# Minibinder designs against a bacterial response regulatory domain-containing protein

Target sequence: MSVPYGPILVVEDVPHVLELLEVTLRFKGYPVITARNGEEALEQVAREKPALIIADILMPRMDGFAMAHHLRKDPLTRQIPIIFLSATYVTPEDKQFALSLGAVRFMEKPIDTEEFLLTVAEILTSGAPSLPPPMQEREFYQGYRERLEQKLRHKNTQILRTERLLASLPEEQKPAFEALLKSAIADRDEIQRELDQLLQILDEWKASPPPQD

Starting binder sequence: MKRRPPRSLKDVADILLYVLAVGLDGDKKAILRALSNAEFLMELHGFDPIPIVRKYREELEAGELSEEFRTKMARDIASEHHKFLKKEAENQ

Predicted complex (target, then binder):
């Protein structure tokens, strides 16, 4: 039986995490293409169908769940196996949502490189995945809202912890925490914007439910 | 494995920010992985491993994660990050 053709697409917005994943895969001889967010990932898939997508859940512009939903709706890309990577704060609900979107595996970051490579090899040799039916739009947006609300709570906790530490630091230690705080606030603002848009969609459906697909 | 071209001192500082971010919220396993990954990334870019990163990896391997450990490590990583930012600014 031939091995599925195509590169491994790695989708990750943090440059050094992306580099770690890319180099680790290339060391084993896998062809790799990369994307920094879900929109770039969809562009890469349109250009060349990957054998496997490895994607972070938390990304700007289009996160991993929204990307997977888009891919699963299109028959041309529906079958591509997806491994999700998640930060250390992970809930069972995140994992369940990922599986409902058709992820073949859910792995925690930071990765253990040996475990990561074993998982990749297993997926590439397992044949076509058994996937759930594509999620209905209402179901996706309701579940995605819950995921965004959890992301927001996590980011708010992260911001508060960083602010507390920053308040007590000598000047030479402050720049690193200021950089993390700025990044966390930018992430929070983006999550909030996405959640606000989603809540508006859900409110409109409550008043005027869309047709069932 | 092929080494990548040497990067700026800002790249080392950004790797330290990565460790700091994981260190603020991660468990023992996540922090150990982040420290090991940082050592690998620094070597990939042609930098000697920063002693403080190795120090905390070895201490955490031998012990348990506490809030005291987390805070001490975060502060030391932040001081090291500042040193690299200063060196980068001087090289303009």
């Amino acid at each position: 039986m031939s091995v599925p053709y195509g590169p491994i697409l790695v989708v990750e917005d943090v440059p050094h995490v992306l580099e770690l994943l890319e180099v680790t895969l290339r060391f084993k001889g896998y062809p790799v293409i990369t994307a920094r967010n879900g929109e770039e990932a969809l562009e890469q898939v349109a250009r060349e169908k990957p054998a496997l997508i490895i994607a972070d859940i938390l990304m700007p512009r289009m996160d991993g769940f929204a990307m997977a939903h888009h891919l699963r709706k299109d028959p041309l890309t529906r079958q591509i196996p997806i491994i999700f990577l998640s930060a250390t704060y992970v809930t069972p609900e995140d994992k369940q949502f990922a599986l409902s979107l058709g992820a073949v595996r859910f792995m925690e970051k930071p990765i253990d490189t040996e475990e990561f490579l074993l998982t990749v090899a297993e997926i590439l040799t397992s044949g076509a995945p058994s996937l759930p039916p594509p999620m209905q739009e209402r179901e996706f947006y309701q579940g995605y809202r819950e995921r965004l609300e959890q992301k927001l709570r996590h980011k708010n906790t992260q911001i508060l912890r960083t602010e507390r530490l920053l308040a007590s630091l000598p000047e030479e230690q402050k720049p690193a925490f200021e950089a993390l705080l700025k990044s966390a606030i930018a992430d929070r603002d983006e999550i909030q914007r996405e959640l606000d848009q989603l809540l508006q969609i859900l409110d409109e459906w409550k008043a005027s439910p869309p047709p069932q697909d | 494995m092929k080494r990548r071209p040497p990067r700026s001192l800002k790249d080392v500082a950004d790797i330290l920010l990565y460790v700091l971010a994981v260190g603020l919220d991660g468990d023992k396993k996540a922090i150990l992985r982040a420290l090991s990954n940082a050592e690998f990334l620094m070597e990939l870019h042609g930098f000697d491993p920063i002693p403080i990163v190795r120090k905390y990896r070895e201490e955490l391997e031998a012990g348990e994660l506490s809030e005291e450990f987390r805070t001490k490590m975060a502060r030391d990583i932040a001081s090291e990050h500042h040193k690299f930012l200063k060196k980068e600014a001087e090289n303009q």

All structures and binding outcomes here were predicted by computation, and none was measured.

## Design 1

Four binder mutations were combined: Asp25 to Gln in helix 1, Ala34 to Phe in helix 2, and Arg75 to Thr and His81 to Glu in helix 4. On the target, Asp25 had formed a salt bridge with Arg161, Ala34 had grazed Pro110, Arg75 had met Leu169 and hydrogen-bonded to Gln173, and His81 had rested on Ala176.

Predicted binding was greatly reduced, and the starting binder remained the parent. The complex could not be modelled reliably, so the loss could not be traced to any one mutation.

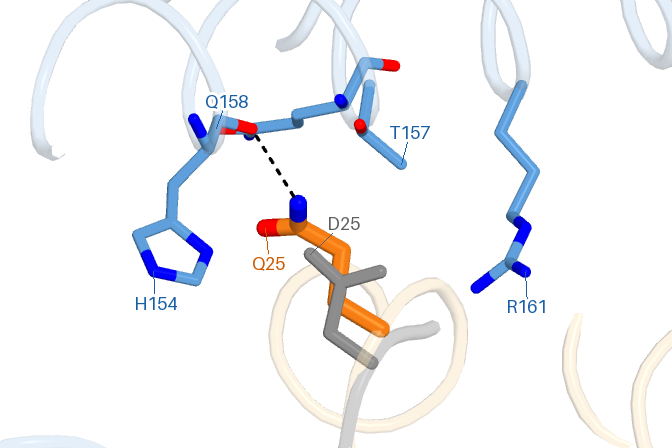
Asp25 to Gln near target Gln158 and Arg161, with the old side chain gray, the new one orange and target residues blue. Each close-up shows one of several predicted models, with close polar atoms joined by dashes; the text counts only contacts that most of the models share.

## Design 2

The binder received Asp14 to His and Ala21 to Arg in helix 1, with Lys29 to Ile and Leu41 to Phe in helix 2. Asp14 and Lys29 had brushed target His16 and Glu108, respectively. Ala21 had sat against target Leu180, and Leu41 against target His16, Glu19 and Leu20.

This was a poorer predicted binder than the parent. His14 still brushed target His16, Ile29 made no lasting contact, Arg21 only skimmed target Gln158 and Leu180, and Phe41 kept just a slight touch on target Glu19. The larger side chains at 21 and 41 may have fitted less snugly, though neither was tested alone.

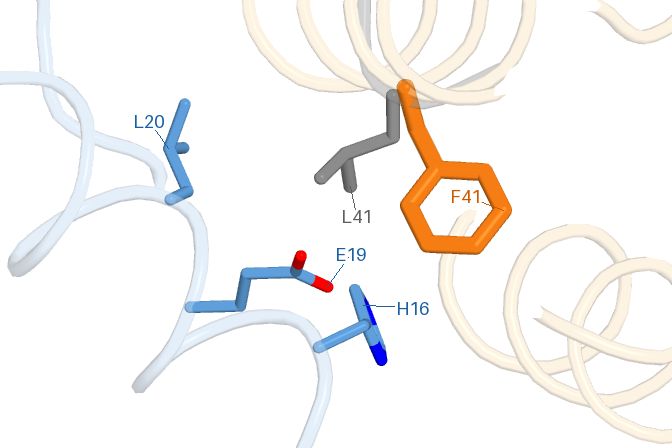
Leu41 to Phe beside target His16, Glu19 and Leu20.

## Design 3

Leu20 to Phe changed a residue in binder helix 1 that had packed against target Ala176, Phe177 and Leu180.

The design was predicted to bind more weakly. Phe20 kept target Phe177 and Leu180 but traded Ala176 for Leu165, while binder Leu17 lost target Ala176, Ala179 and Leu180. The rigid ring probably disturbed its neighbor's packing, outweighing gains elsewhere.

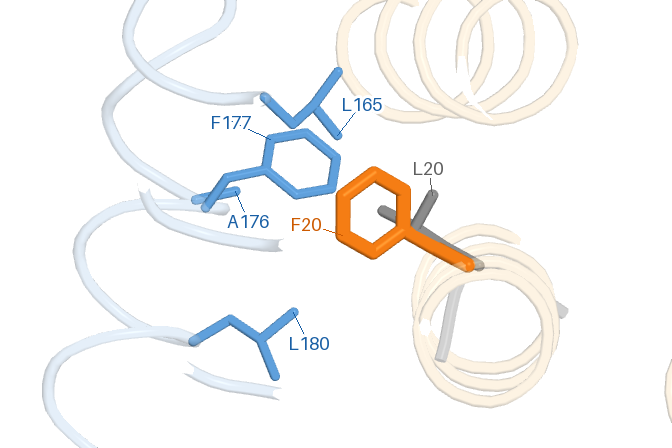
Leu20 to Phe among target Leu165, Ala176, Phe177 and Leu180.

## Design 4

The mutation was Arg33 to His in binder helix 2. The arginine had lain along target Pro110, Ile111 and Asp112, with a hydrogen bond to the Pro110 backbone and a salt bridge to Glu115.

Predicted binding was reduced. His33 met only target Lys109 and Pro110, the binder shifted, and its Leu17 and Leu20 left target Ala176. Histidine, shorter and mostly neutral, apparently could not replace arginine's reach and charge.

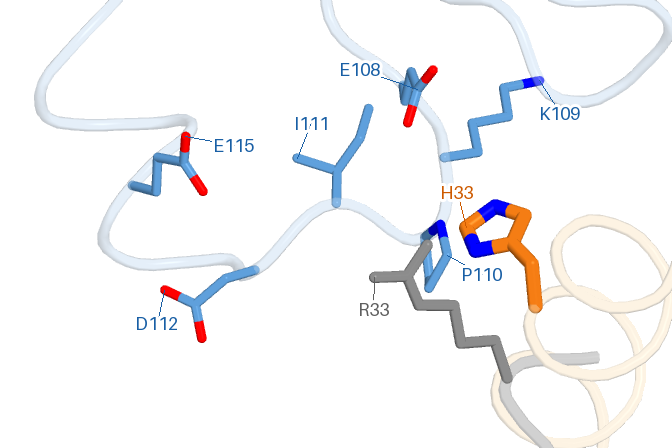
Arg33 to His with target Lys109, Pro110, Ile111, Asp112 and Glu115.

## Design 5

Ile15 to Gln in binder helix 1 accompanied Arg75 to Asn, Ser79 to Asn and His81 to Phe in helix 4. Ile15 had lightly touched target His16, Arg75 and Ser79 had hydrogen-bonded to target Gln173, and His81 had contacted target Ala176.

The result was a far poorer predicted binder. With no dependable placement on the target, there were no new contacts to explain why.

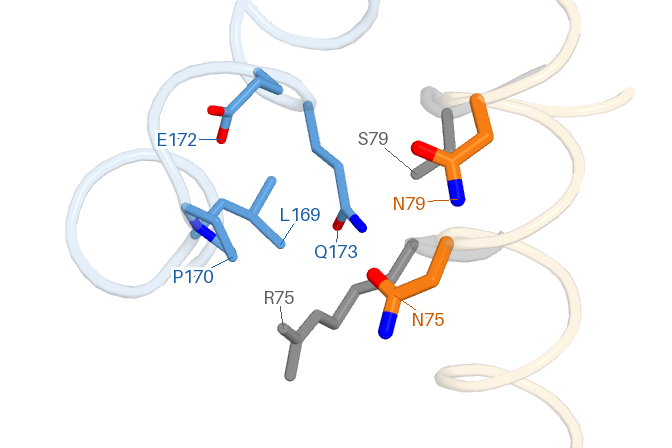
Arg75 to Asn and Ser79 to Asn near target Leu169, Glu172 and Gln173.

## Design 6

Ala74 to Ile enlarged a residue in binder helix 4 that had just reached target Phe177.

Predicted binding was essentially unchanged, and the parent was kept. Ile74 packed against that ring, while binder Arg4 lost its salt bridge to target Glu19. Extra hydrophobic contact here seemed to bring little net benefit.

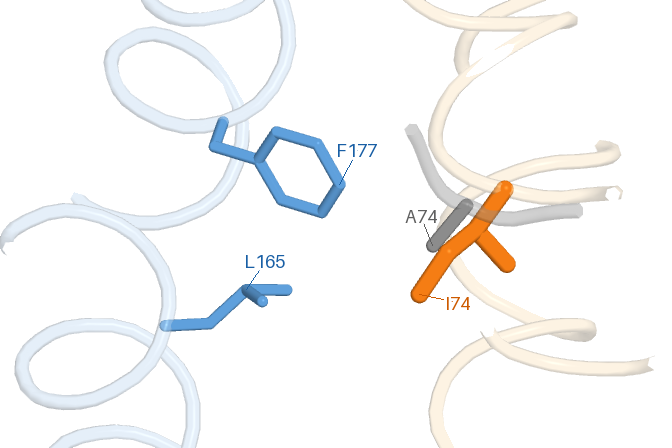
Ala74 to Ile near target Leu165 and Phe177.

## Design 7

This design joined Arg4 to Lys in the binder's N-terminal loop, Ile15 to Leu and Val22 to Glu in helix 1, and Asn37 to Phe in helix 2. Arg4 had formed salt bridges with target Glu19 and Glu22. Ile15 had grazed target His16, Val22 had covered target Pro110, and Asn37 had met target Leu20.

It was predicted to bind much more weakly. Leu15 packed against target His16 and Phe37 against target His16, Val17 and Leu20, but Lys4 and Glu22 had no stable partners. Binder Leu17 and Leu20 also lost target Ala176. The missing salt bridges and a charge placed beside nonpolar proline were both plausible causes.

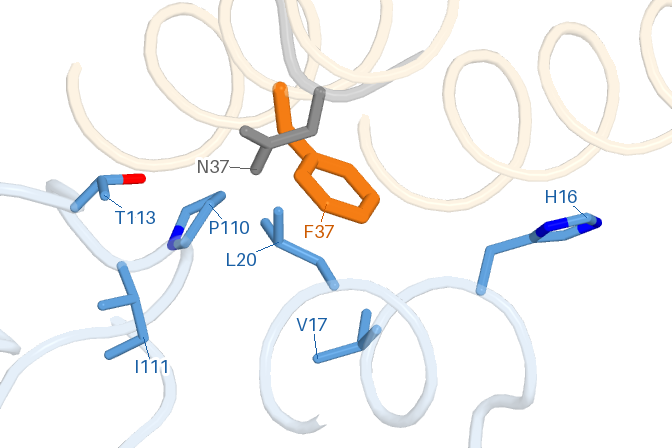
Asn37 to Phe with target His16, Val17, Leu20 and Ile111.

## Design 8

Val22 to Leu lengthened a side chain in binder helix 1 that had rested on target Pro110.

The design was about as good a predicted binder as the parent and was not adopted. Leu22 made the same contact, suggesting that either aliphatic residue suited the proline ring.

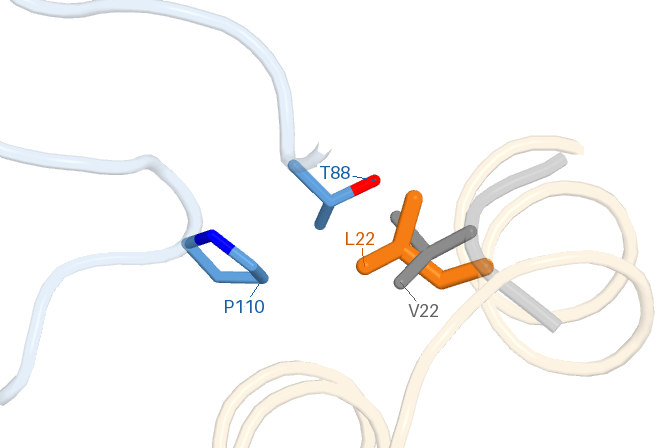
Val22 to Leu beside target Thr88 and Pro110.

## Design 9

Arg75 to Pro was made in binder helix 4. The arginine had packed against target Leu169 and Gln173, hydrogen-bonding to the latter.

Predicted binding was improved, and this design became the parent. Pro75 only brushed target Gln173, and binder Ser79 moved its hydrogen bond from target Gln173 to Glu172. These contacts did not readily explain the gain. Proline restricts the backbone and may have changed how the helix sat.

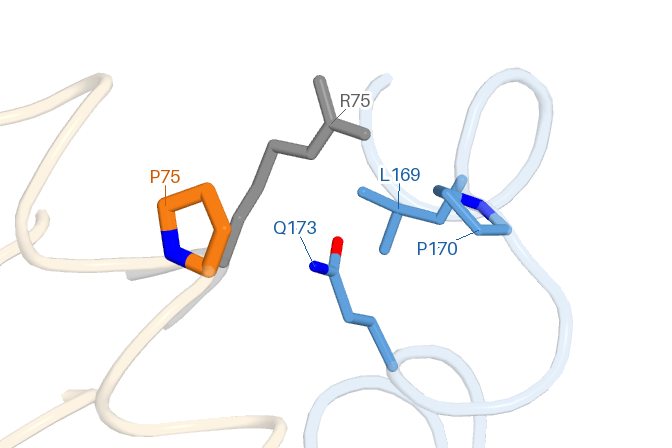
Arg75 to Pro near target Leu169, Pro170 and Gln173.

## Design 10

On the Pro75 parent, Leu20 to Tyr replaced the helix 1 leucine that had contacted target Ala176, Phe177 and Leu180.

This gave a poorer predicted binder. Tyr20 hydrogen-bonded to target Thr162 and packed against Leu165, Phe177 and Leu180, but both it and binder Leu17 lost target Ala176. As with phenylalanine, an aromatic ring seemed to fit this patch less well than leucine, even with an added hydrogen bond.

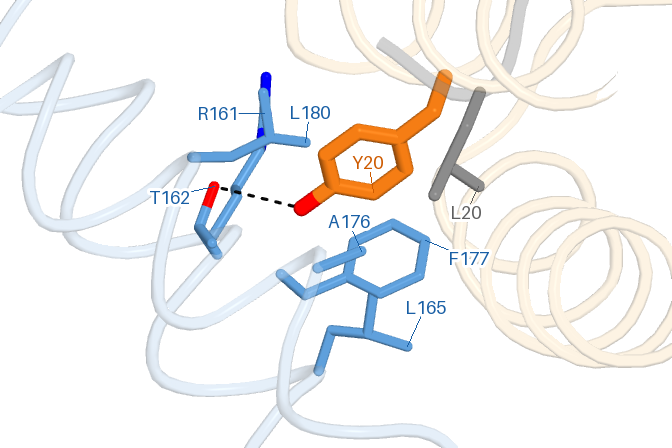
Leu20 to Tyr among target Thr162, Leu165, Ala176, Phe177 and Leu180.

## Design 11

Glu59 to Asp shortened a residue in binder helix 3 that had made no persistent target contact.

Predicted binding stayed about the same, so the parent was retained. Asp59 also lay off the interface, where a swap that preserves charge would be expected to matter little.

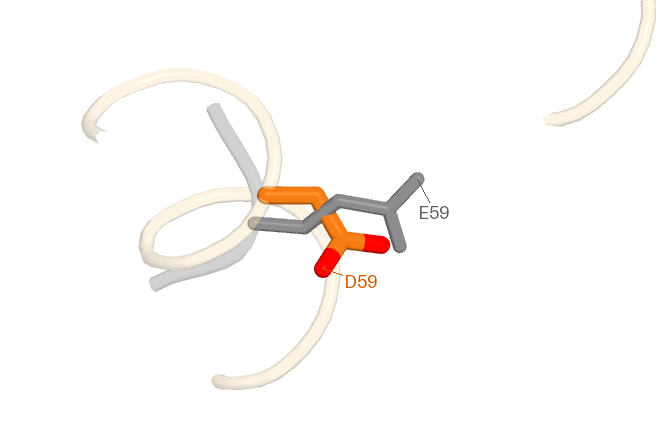
Glu59 to Asp, with no target residue close enough to show.

## Design 12

Ile15 to Met altered a residue in binder helix 1 that packed against target His16 in the current parent.

There was no appreciable change in predicted binding, and the parent stood. Met15 kept the contact, so the flexible methionine appeared to be an adequate substitute. Binder Arg4 lost its salt bridge to target Glu22, and binder Ser79 its hydrogen bond to target Glu172, without evident net cost.

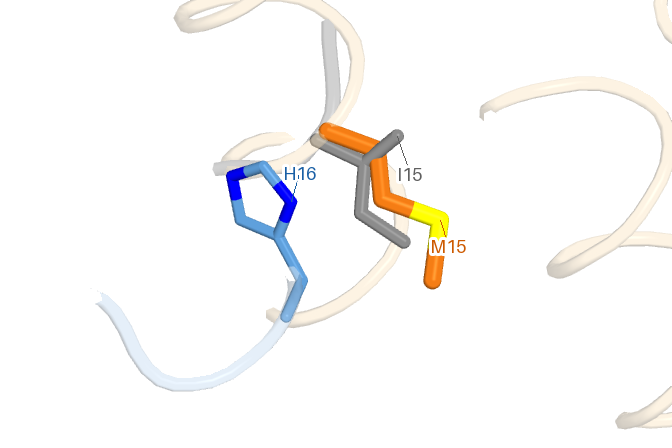
Ile15 to Met beside target His16.

## Design 13

Ala30 to Phe and Asn37 to Ile in binder helix 2 came with Pro75 to Gln and His82 to Lys in helix 4. Ala30 and Pro75 had lightly touched target Pro110 and Gln173, respectively, and His82 had met target Glu172. Asn37 had contacted target Leu20 and hydrogen-bonded to the backbone of target Ile111.

The combination was predicted to bind more weakly. Packing nevertheless grew: Phe30 spread over target Thr88 and Glu108 through Pro110, Gln75 lay against target Gln173, and Lys82 added target Pro175. Ile37 kept target Leu20, but its side chain could not hydrogen-bond. That loss, or removal of the favorable Pro75, may have outweighed the added packing.

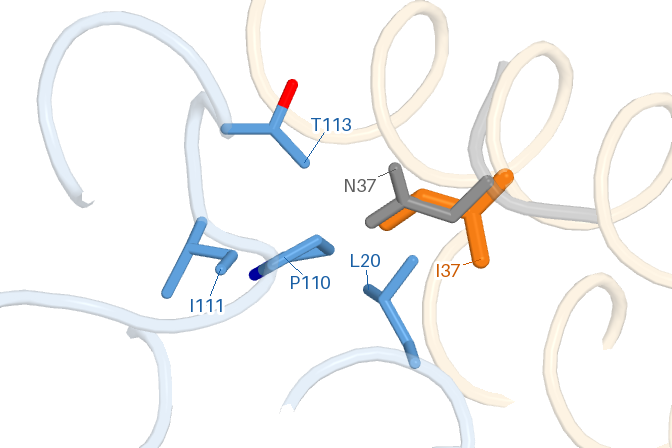
Asn37 to Ile with target Leu20, Pro110, Ile111 and Thr113.

## Design 14

The binder mutations were Asp14 to Gly, Tyr18 to Gly and Asp25 to Leu in helix 1, plus Leu44 to Lys in helix 2. Asp14 had skimmed target His16, and Tyr18 had covered target His16, Val17 and Pro110. Asp25 had hydrogen-bonded to target Gln158 and paired with Arg161, while Leu44 had touched target Val23.

Predicted binding was sharply reduced. Both glycines only grazed target His16, Leu25 met target Gln158 and Arg161 without polar bonds, and Lys44 stayed on target Val23. Binder Arg4 also lost its salt bridges. Likely contributors included the missing tyrosine ring, the lost charge pairs and glycine's tendency to destabilize helices.

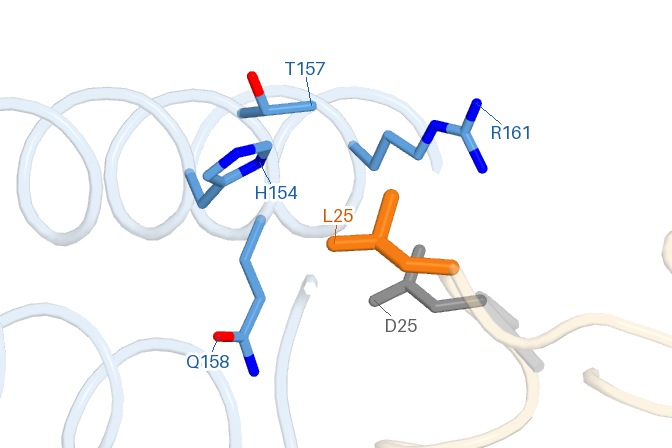
Asp25 to Leu near target His154, Thr157, Gln158 and Arg161.

## Design 15

Arg7 to Leu in the binder's N-terminal loop was combined with Lys10 to Leu, Ile15 to Met and Ala21 to Asn in helix 1. Arg7 had formed a salt bridge with target Glu19, and Lys10 had lacked a regular target partner. Ile15 had rested on target His16, and Ala21 had just reached target Leu180.

This design was predicted to bind more tightly and replaced the parent. Leu7 packed against target His16 and Glu19, Leu10 remained off the interface, and Met15 kept target His16. Asn21 hydrogen-bonded to target Gln158 while packing against Leu180, and binder Ala34 settled onto target Pro110. Leu7 and Asn21 were plausible sources of the gain, since Met15 alone had been neutral, but neither was isolated.

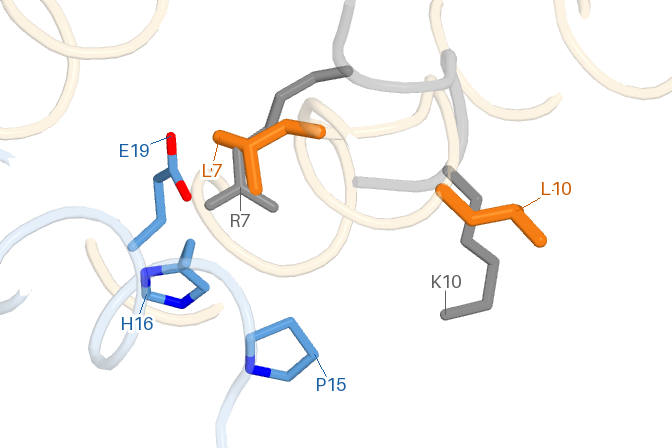
Arg7 to Leu and Lys10 to Leu near target Pro15, His16 and Glu19, with the old binder laid onto the new pose.

## The best design and what the predictions favored

Design 15 was the best overall and a far better predicted binder than the start. It carried Arg7 to Leu, Lys10 to Leu, Ile15 to Met, Ala21 to Asn and Arg75 to Pro.

Final binder sequence: MKRRPPLSLLDVADMLLYVLNVGLDGDKKAILRALSNAEFLMELHGFDPIPIVRKYREELEAGELSEEFRTKMAPDIASEHHKFLKKEAENQ

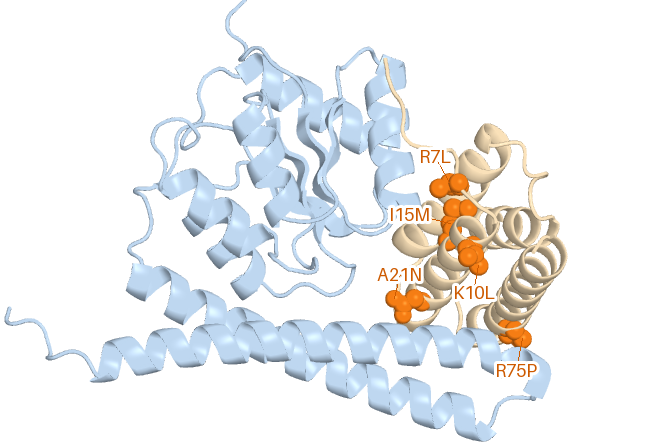
The final complex, with the target pale blue, the binder pale orange and side chains that differ from the start as orange spheres.

The predictions favored aliphatic packing on the target's helical patch around Ala176, Phe177 and Leu180, supplied by binder Leu17, Leu20 and Leu24. At its polar edge, binder Asn21 and Asp25 paired with target Gln158 and Arg161. Nearby, proline was preferred to arginine at binder position 75.

Around the target's Pro110 loop, the models favored the binder's long, positive Arg33, which reached target Glu115, and accepted valine or leucine at position 22. The best binder also kept aromatic Tyr18 and hydrogen-bonding Asn37 there. Its hydrophobic Leu7, Met15, Phe40, Leu41 and Leu44 covered the target helix from His16 to Phe27, although support for most of these came only from contacts or combined mutations.

The predictions argued most directly against phenylalanine or tyrosine at binder position 20 and histidine at 33. Combined mutations also cautioned against removing the binder's Tyr18 ring, Asp25 charge or Asn37 amide, or placing a charge at 22. Overall, they favored preserving close fit and polar pairings over adding bulk.